A tyrosine on one of the target's helices lay among polar and charged side chains, offering a broad aromatic surface at the site studied here. The target was the adenylyltransferase SoFic-like C-terminal domain-containing protein from Bacteroidota, and the binder was a nanobody.

Target sequence: MVYDRTKPHLTNQLITDILNQMDSTIEYAKTRIKWYTKEVNELLFSQPYIKPKLLGKTLQVTFRTTLTKYFSELTDAGILISEKEGKEVFYINEDLIRILES

Starting nanobody: QVQLQESGGGLVQAGGSLRLSCAASGRDFSTYSMGWFRQAPGKEREFVAAINGSGSSTNYADSVKGRFTISRDNAKNTVYLQMNSLKPEDTAVYYCAASFLFSGRGGADYWGQGTQVTVSS

Predicted starting complex, target first:
């Protein structure tokens, strides 16, 4: 992949938009999801989609039923949406995707 | 807490233009995504347009693309909806909304009281 260096202002705006959305999302989530931490917020905004094992590593959770409950809380709050791809489920940070596609 | 007050509604003939404004009070206006929704009599409230906190990204309902433009002025804590080429079917109460989430999946967190737009043929 060739790095495109022609839009430094756009790159700065992209970073600013992501950081602003991270600030807004953690304010929203901390009052609605008791286990939601700054570390989780950073994970969800580091990449546009999250596989369950990655969140489990961050929260040090190994039980699938607990992890499923956590993702249900995230989707119920509107922070993530879920998609199936074959047998796997992955979770999408739609806010991040919209910022990256702008 | 965010309080939102719309203005600029009124009666206009088909083909005309109106500009709606929404003044926001409260902290951290630039961190909120802002949007416009509308509700015609007997219909559900529907999405019109949204803009992210910095104003760099916008989204429009298909029915208004090319005719309506959302914008914001973060120095004035104000969001605007420029409505051109108005049609009678644009007649509705227009609501300003503020959201923590840009996608709107969590719904709007704050609503204005609405401003009436009436487009006569």
């Amino acid at each position: 992949m060739v790095y495109d260096r022609t839009k430094p202002h756009l790159t700065n705006q992209l970073i600013t938009d992501i950081l602003n959305q991270m600030d807004s999302t953690i304010e929203y989530a901390k009052t609605r999801i008791k286990w939601y931490t700054k570390e989780v917020n950073e994970l969800l905004f580091s990449q546009p989609y999250i596989k369950p094992k990655l969140l489990g590593k961050t929260l040090q959770v190994t039980f699938r039923t607990t992890l499923t409950k956590y993702f249900s809380e995230l989707t119920d709050a509107g922070i993530l949406i879920s998609e199936k791809e074959g047998k796997e489920v992955f979770y999408i940070n739609e806010d991040l995707i919209r910022i990256l596609e702008s | 807490q965010v309080q939102l007050q719309e203005s600029g509604g009124g009666l206009v003939q088909a083909g005309g233009s109106l500009r709606l404004s929404c003044a926001a009070s409260g902290r951290d206006f630039s961190t909120y995504s802002m949007g416009w929704f509308r509700q015609a009599p007997g219909k559900e409230r529907e999405f019109v347009a949204a803009i992210n906190g910095s104003g760099s990204s916008t989204n429009y309902a298909d029915s208004v693309k090319g005719r309506f433009t959302i914008s914001r002025d973060n120095a004035k804590n104000t969001v605007y909806l420029q409505m051109n080429s108005l049609k009678p079917e644009d007649t509705a109460v227009y609501y300003c909304a503020a959201s923590f989430l840009f996608s709107g999946r969590g719904g709007a967190d704050y609503w204005g009281q609405g401003t009436q737009v009436t487009v006569s043929s």

Every structure and outcome here was computed, so the effects on binding are a model's plausible estimates rather than measurements. Numbering runs sequentially along each chain, without an antibody scheme. At the start, the nanobody's CDR2 met target Q13 and D17, while CDR3 reached from that tyrosine, Y28, across to target E94, D95 and R98. A script chose the edits, always on the nanobody, and each variant was built from and compared with the best design so far, the template.

S33I in CDR1, with F100Y and F102L in CDR3, gave a large predicted loss. F100 had rested on target S24, E27 and Y28, F102 on target R98, and S33 had only grazed target Q21. The variant could not be placed with confidence, so no single edit could be blamed.

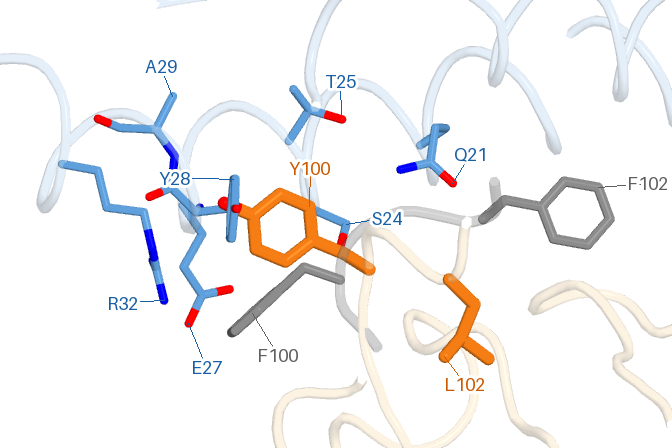
F100Y and F102L overlaid on the earlier pose near target S24, E27 and Y28, with old side chains gray, new ones orange and target residues blue. The close-ups each come from a single predicted structure, whose polar contacts are dashed; the description keeps to bonds found in a majority of the models.

With S57V in CDR2 and G104M in CDR3, the modelled interface improved greatly, and this variant became the template. S57 had hardly reached target R98 and S102, whereas valine packed against both, plausibly because its branched hydrocarbon suited the arginine's aliphatic stem. Position 104 made no steady target contact before or after, but an indirect contribution from methionine could not be excluded.

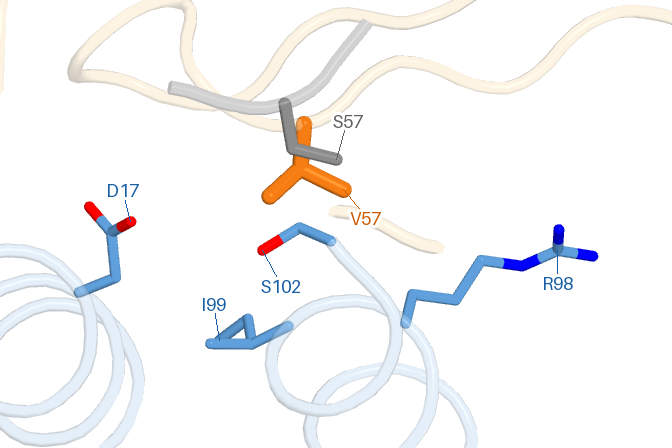
S57V beside target R98, I99 and S102.

S56R in CDR2 was predicted to boost binding and was carried forward. Serine had hydrogen-bonded to target D17. Arginine formed a salt bridge there, packed on target Q13, and hydrogen-bonded to target S102 and the I99 backbone. Its length and charge apparently let it tie together target residues far apart in sequence. Nanobody N52 also gained a hydrogen bond to D17, while S54 lost its bond to Q13.

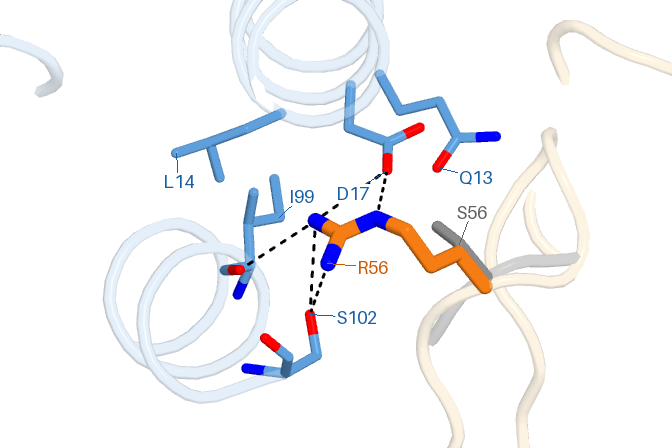
S56R among target Q13, L14, D17, I99 and S102.

The pair S54K in CDR2 and L101M in CDR3 ranked far worse. Despite its positive charge, lysine gave up serine's hydrogen bond to target D17 and lay against target T16 and N20 instead. Methionine kept leucine's packing on target Y28, G78 and I79 but lost T25. Either change could have been costly.

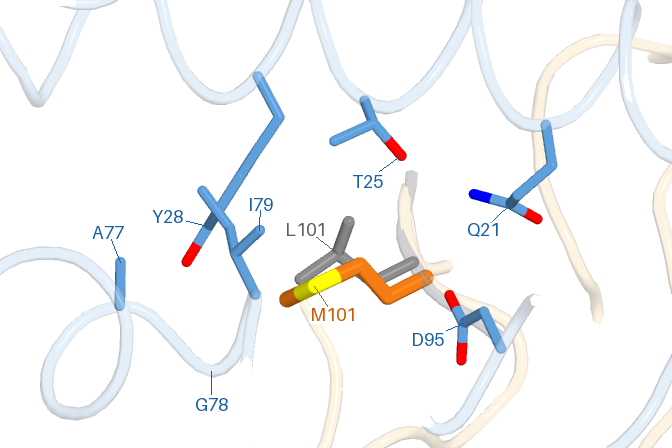
L101M near target T25, Y28, G78 and I79.

S30G in CDR1 left the ranking essentially unchanged, and the template stayed. Neither serine nor glycine held a steady contact with the target, so there was little to lose.

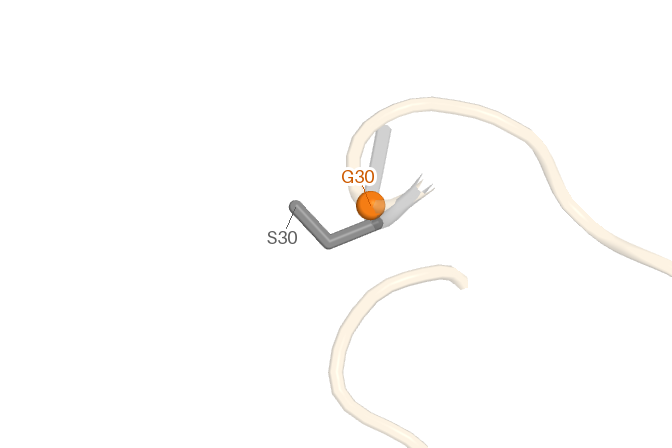
S30G, with no target residue close enough to be drawn.

When S30G came with F100Y and S103N in CDR3, the modelled interaction got stronger, and all three edits entered the template. Position 30 still made no steady contact, and tyrosine repeated phenylalanine's packing on target S24, E27 and Y28. Asparagine kept serine's backbone hydrogen bond to target D95, added side-chain bonding and packing there, and bonded to the target G78 backbone. Its longer amide was the likeliest source of the gain, though it was not tested alone.

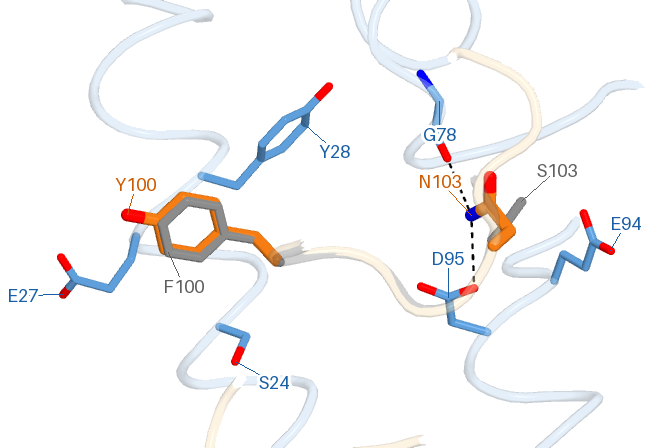
F100Y by target S24, E27 and Y28, and S103N by target G78, E94 and D95.

D28T in CDR1, R56G in CDR2 and N103S in CDR3 together produced a predicted loss. Nanobody position 28 had no steady contact either way. Glycine gave up arginine's whole network, including the salt bridge to target D17, and merely brushed target S102. Serine at 103 still bonded to target D95 but no longer to G78. The lost polar links probably mattered, in unknown proportions.

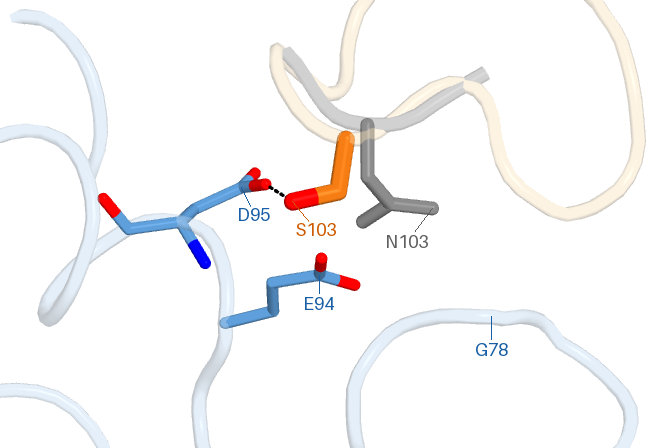
N103S beside target G78, E94 and D95.

The modelled interface deteriorated sharply with S33G in CDR1, S54L in CDR2 and L101I in CDR3. Glycine lost only a marginal touch on target Q21. Leucine at 54 could not replace serine's hydrogen bond to target D17 and packed on T16 and N20. Isoleucine at 101 kept target T25 and Y28 but lost G78, perhaps because it branches closer to the backbone. New CDR1 contacts with target N20 and S24 did not compensate.

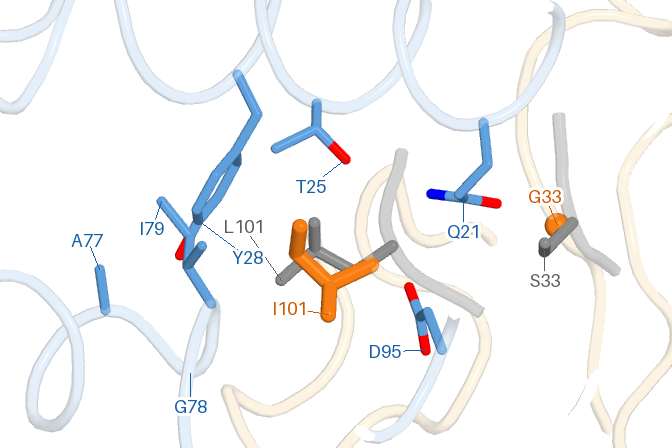
L101I and S33G, with target Q21, T25, Y28 and G78.

F102N in CDR3 was predicted to diminish binding. The backbone hydrogen bond to target D95 survived, but the ring's packing on target D95 and R98 disappeared, and nanobody V57 lost touch with target S102. The short polar side chain probably left too much surface uncovered, even though nanobody N59 now packed on R98.

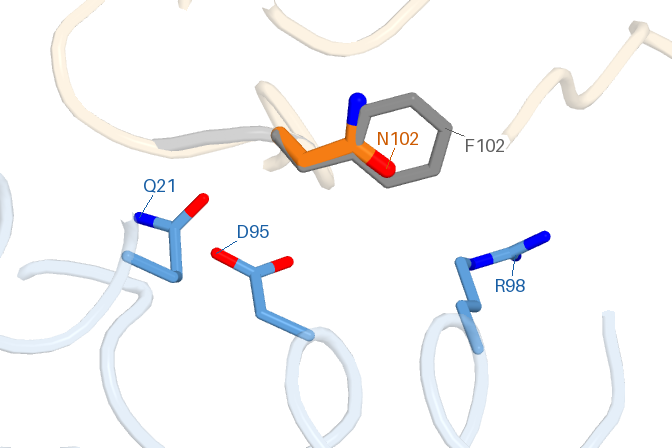
F102N near target Q21, D95 and R98.

Combining Y100F and L101Y in CDR3 ranked far worse. The model found no reliable arrangement for the complex, so new contacts could not be read. Phenylalanine at 100 had worked in earlier templates, which cast suspicion on the bulky tyrosine replacing leucine between target T25, Y28 and G78.

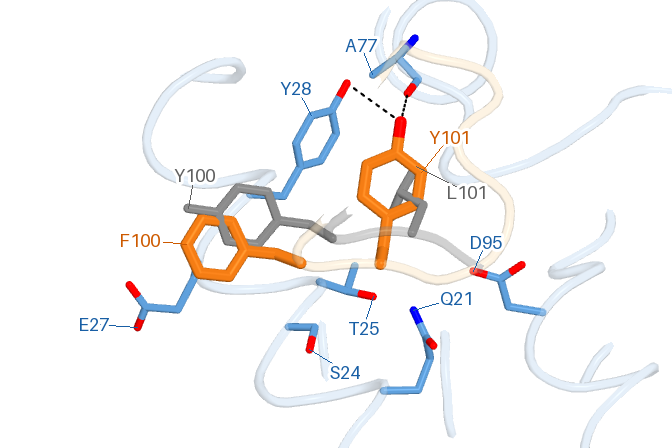
L101Y and Y100F near target S24, T25, E27 and Y28.

L101P alone also brought a large predicted loss, again without a dependable binding geometry. Proline lacks leucine's reach toward target T25, Y28 and G78, and it constrains the CDR3 backbone. Either property could explain why this position did not accept it.

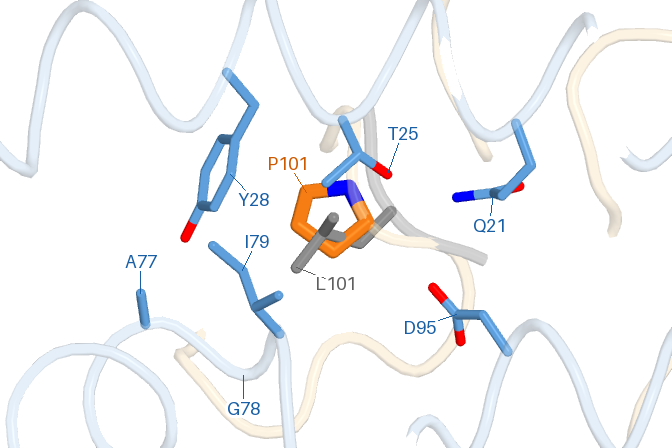
L101P near target T25, Y28 and G78.

Y100F by itself ranked about level with the template, which was retained. Both rings packed on target S24, E27 and Y28, and both residues bonded to target Q21 through the backbone. The hydroxyl therefore seemed dispensable, which pointed more firmly to L101Y in the earlier pair.

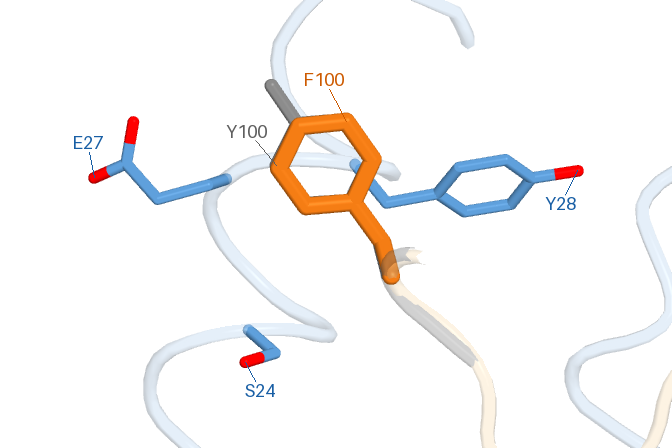
Y100F against target S24, E27 and Y28.

With F102Q, the modelled interaction held roughly steady, and the edit was not adopted. Glutamine lost the ring's contact with target R98, and several CDR2 contacts dropped away. It did keep the backbone bond and packing on target D95, and added a hydrogen bond to that residue's backbone. Being slightly longer than asparagine may have let it stay against D95.

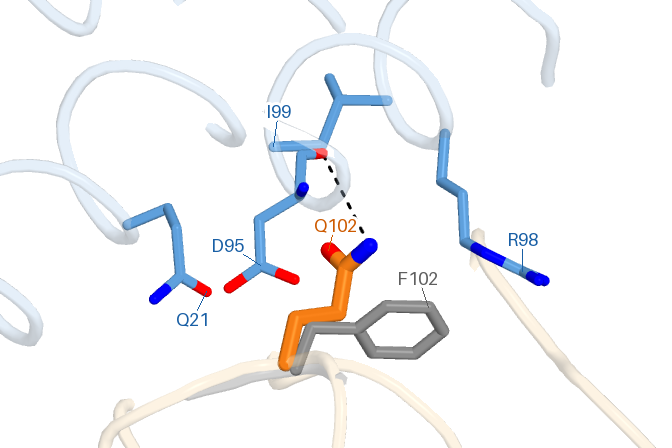
F102Q near target Q21, D95, R98 and I99.

N52D and S54Y in CDR2, along with N103S in CDR3, made the modelled interaction much weaker. N52 and S54 had both hydrogen-bonded to target D17. Now aspartate put a negative charge beside it, tyrosine engaged target N20 instead, and serine at 103 lost the bond to target G78. Nanobody R56 and V57 also shed contacts. Charge repulsion was a plausible contributor, but was not isolated.

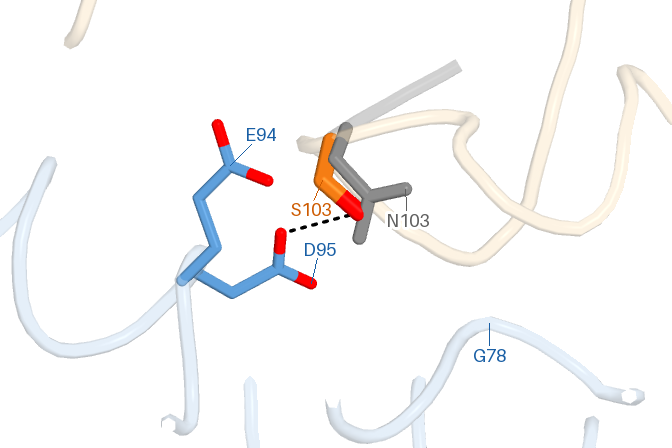
N103S with target G78, E94 and D95.

F102I made no appreciable difference to predicted binding, so phenylalanine stayed. Isoleucine kept the backbone bond and packing on target D95, and traded target R98 for Q21 and I99. Across the single edits here, packing on D95 tracked the outcome better than aromatic character or contact with R98 did.

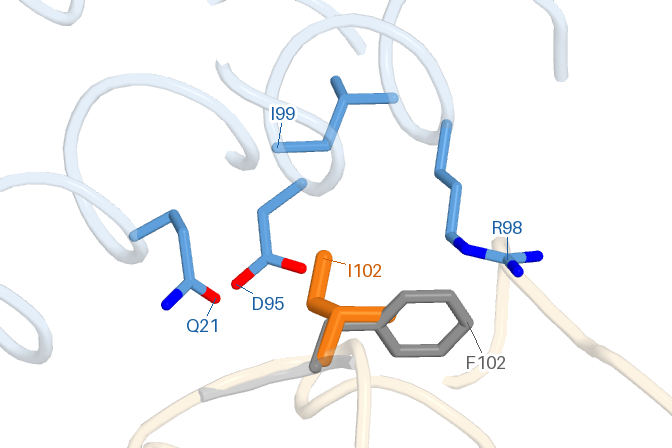
F102I among target Q21, D95, R98 and I99.

T31Q in CDR1 was likewise neutral in the ranking and was not kept. Threonine and glutamine both hydrogen-bonded to target S24 through their backbone, so changing the side chain apparently mattered little.

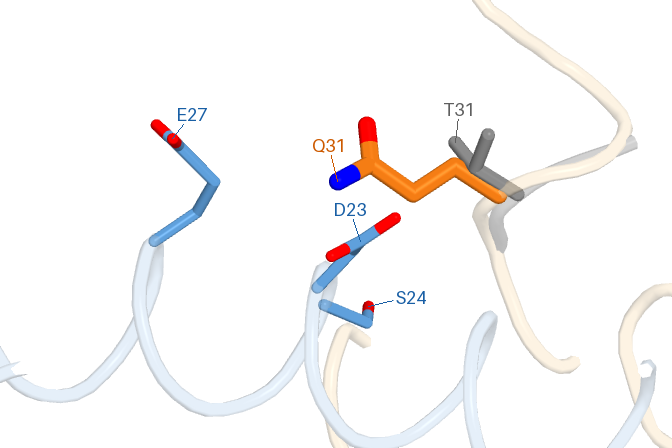
T31Q near target D23, S24 and E27.

Y100I caused the modelled interface to deteriorate markedly. Isoleucine touched only target S24, losing the packing on E27 and Y28 and the backbone bond to Q21. Nanobody T31 and L101 also lost their contacts with target S24 and G78, respectively. Since phenylalanine had been tolerated, the position seemed to need a broad, flat ring, which hydrophobicity alone could not replace.

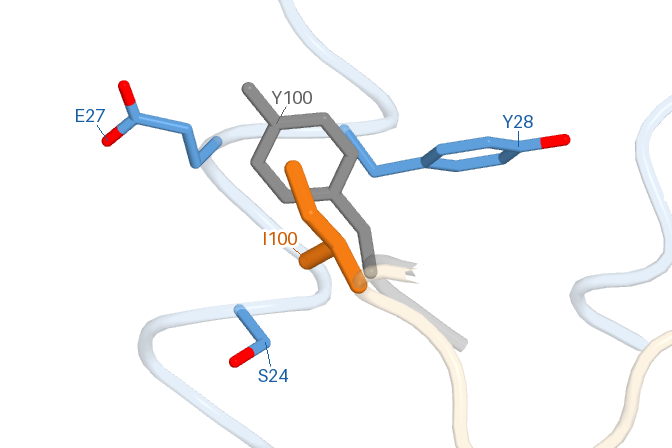
Y100I beside target S24, E27 and Y28.

Y100R, F102W and R105Q, all in CDR3, gave a large predicted loss and no trustworthy placement on the target. The edits removed the ring against target Y28, enlarged the side chain by target D95 and R98, and eliminated the charge that paired with target E94. Their separate effects could not be resolved.

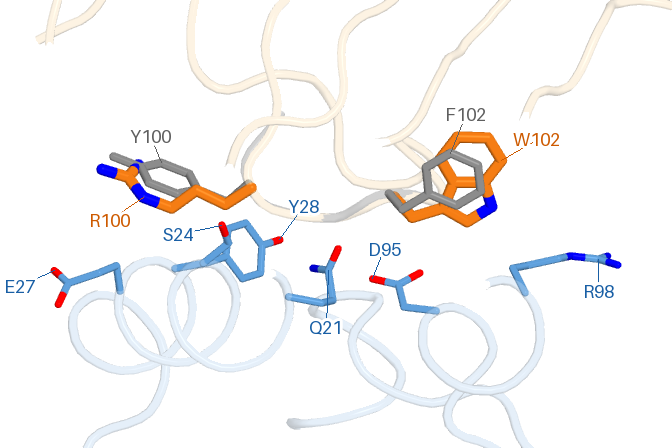
Y100R and F102W with target S24, E27, Y28, D95 and R98.

The best design overall carried S30G, S56R, S57V, F100Y, S103N and G104M. It ranked far better than the starting nanobody, and its interface was predicted with confidence.

Final nanobody: QVQLQESGGGLVQAGGSLRLSCAASGRDFGTYSMGWFRQAPGKEREFVAAINGSGRVTNYADSVKGRFTISRDNAKNTVYLQMNSLKPEDTAVYYCAASYLFNMRGGADYWGQGTQVTVSS

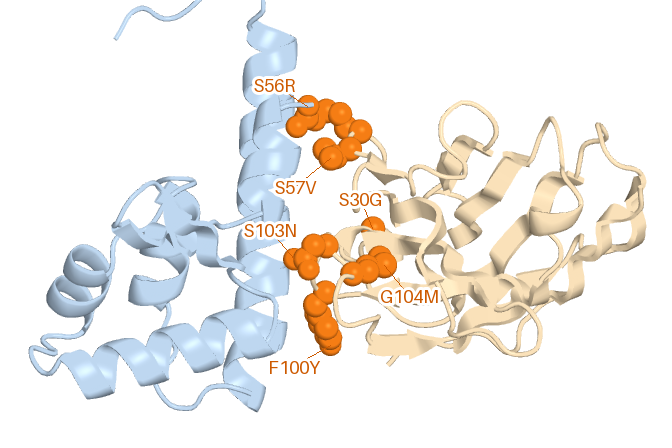
The final complex, with the target pale blue, the nanobody pale orange and side chains that differ from the start shown as orange spheres.

For this target, the predictions favored a CDR2 that surrounds target D17 with hydrogen-bond donors: N52, S54 and the long, positive R56, with V57 packing on target R98, I99 and S102. In CDR3, they favored phenylalanine or tyrosine at 100 against target S24, E27 and Y28, followed by leucine at 101 against target T25, Y28 and G78. Position 102 accepted phenylalanine, isoleucine or glutamine, each of which packed on target D95, while asparagine at 103 linked D95 to G78. Nanobody R105 and D109 supplied salt bridges to target E94 and R32, although their individual value was not tested.

The predictions argued most directly against isoleucine at 100, proline at 101 and asparagine at 102. With less certainty, because those edits came in combinations, they also disfavored other replacements for L101, bulky side chains at 54, glycine at 56 and a negative charge at 52 next to target D17.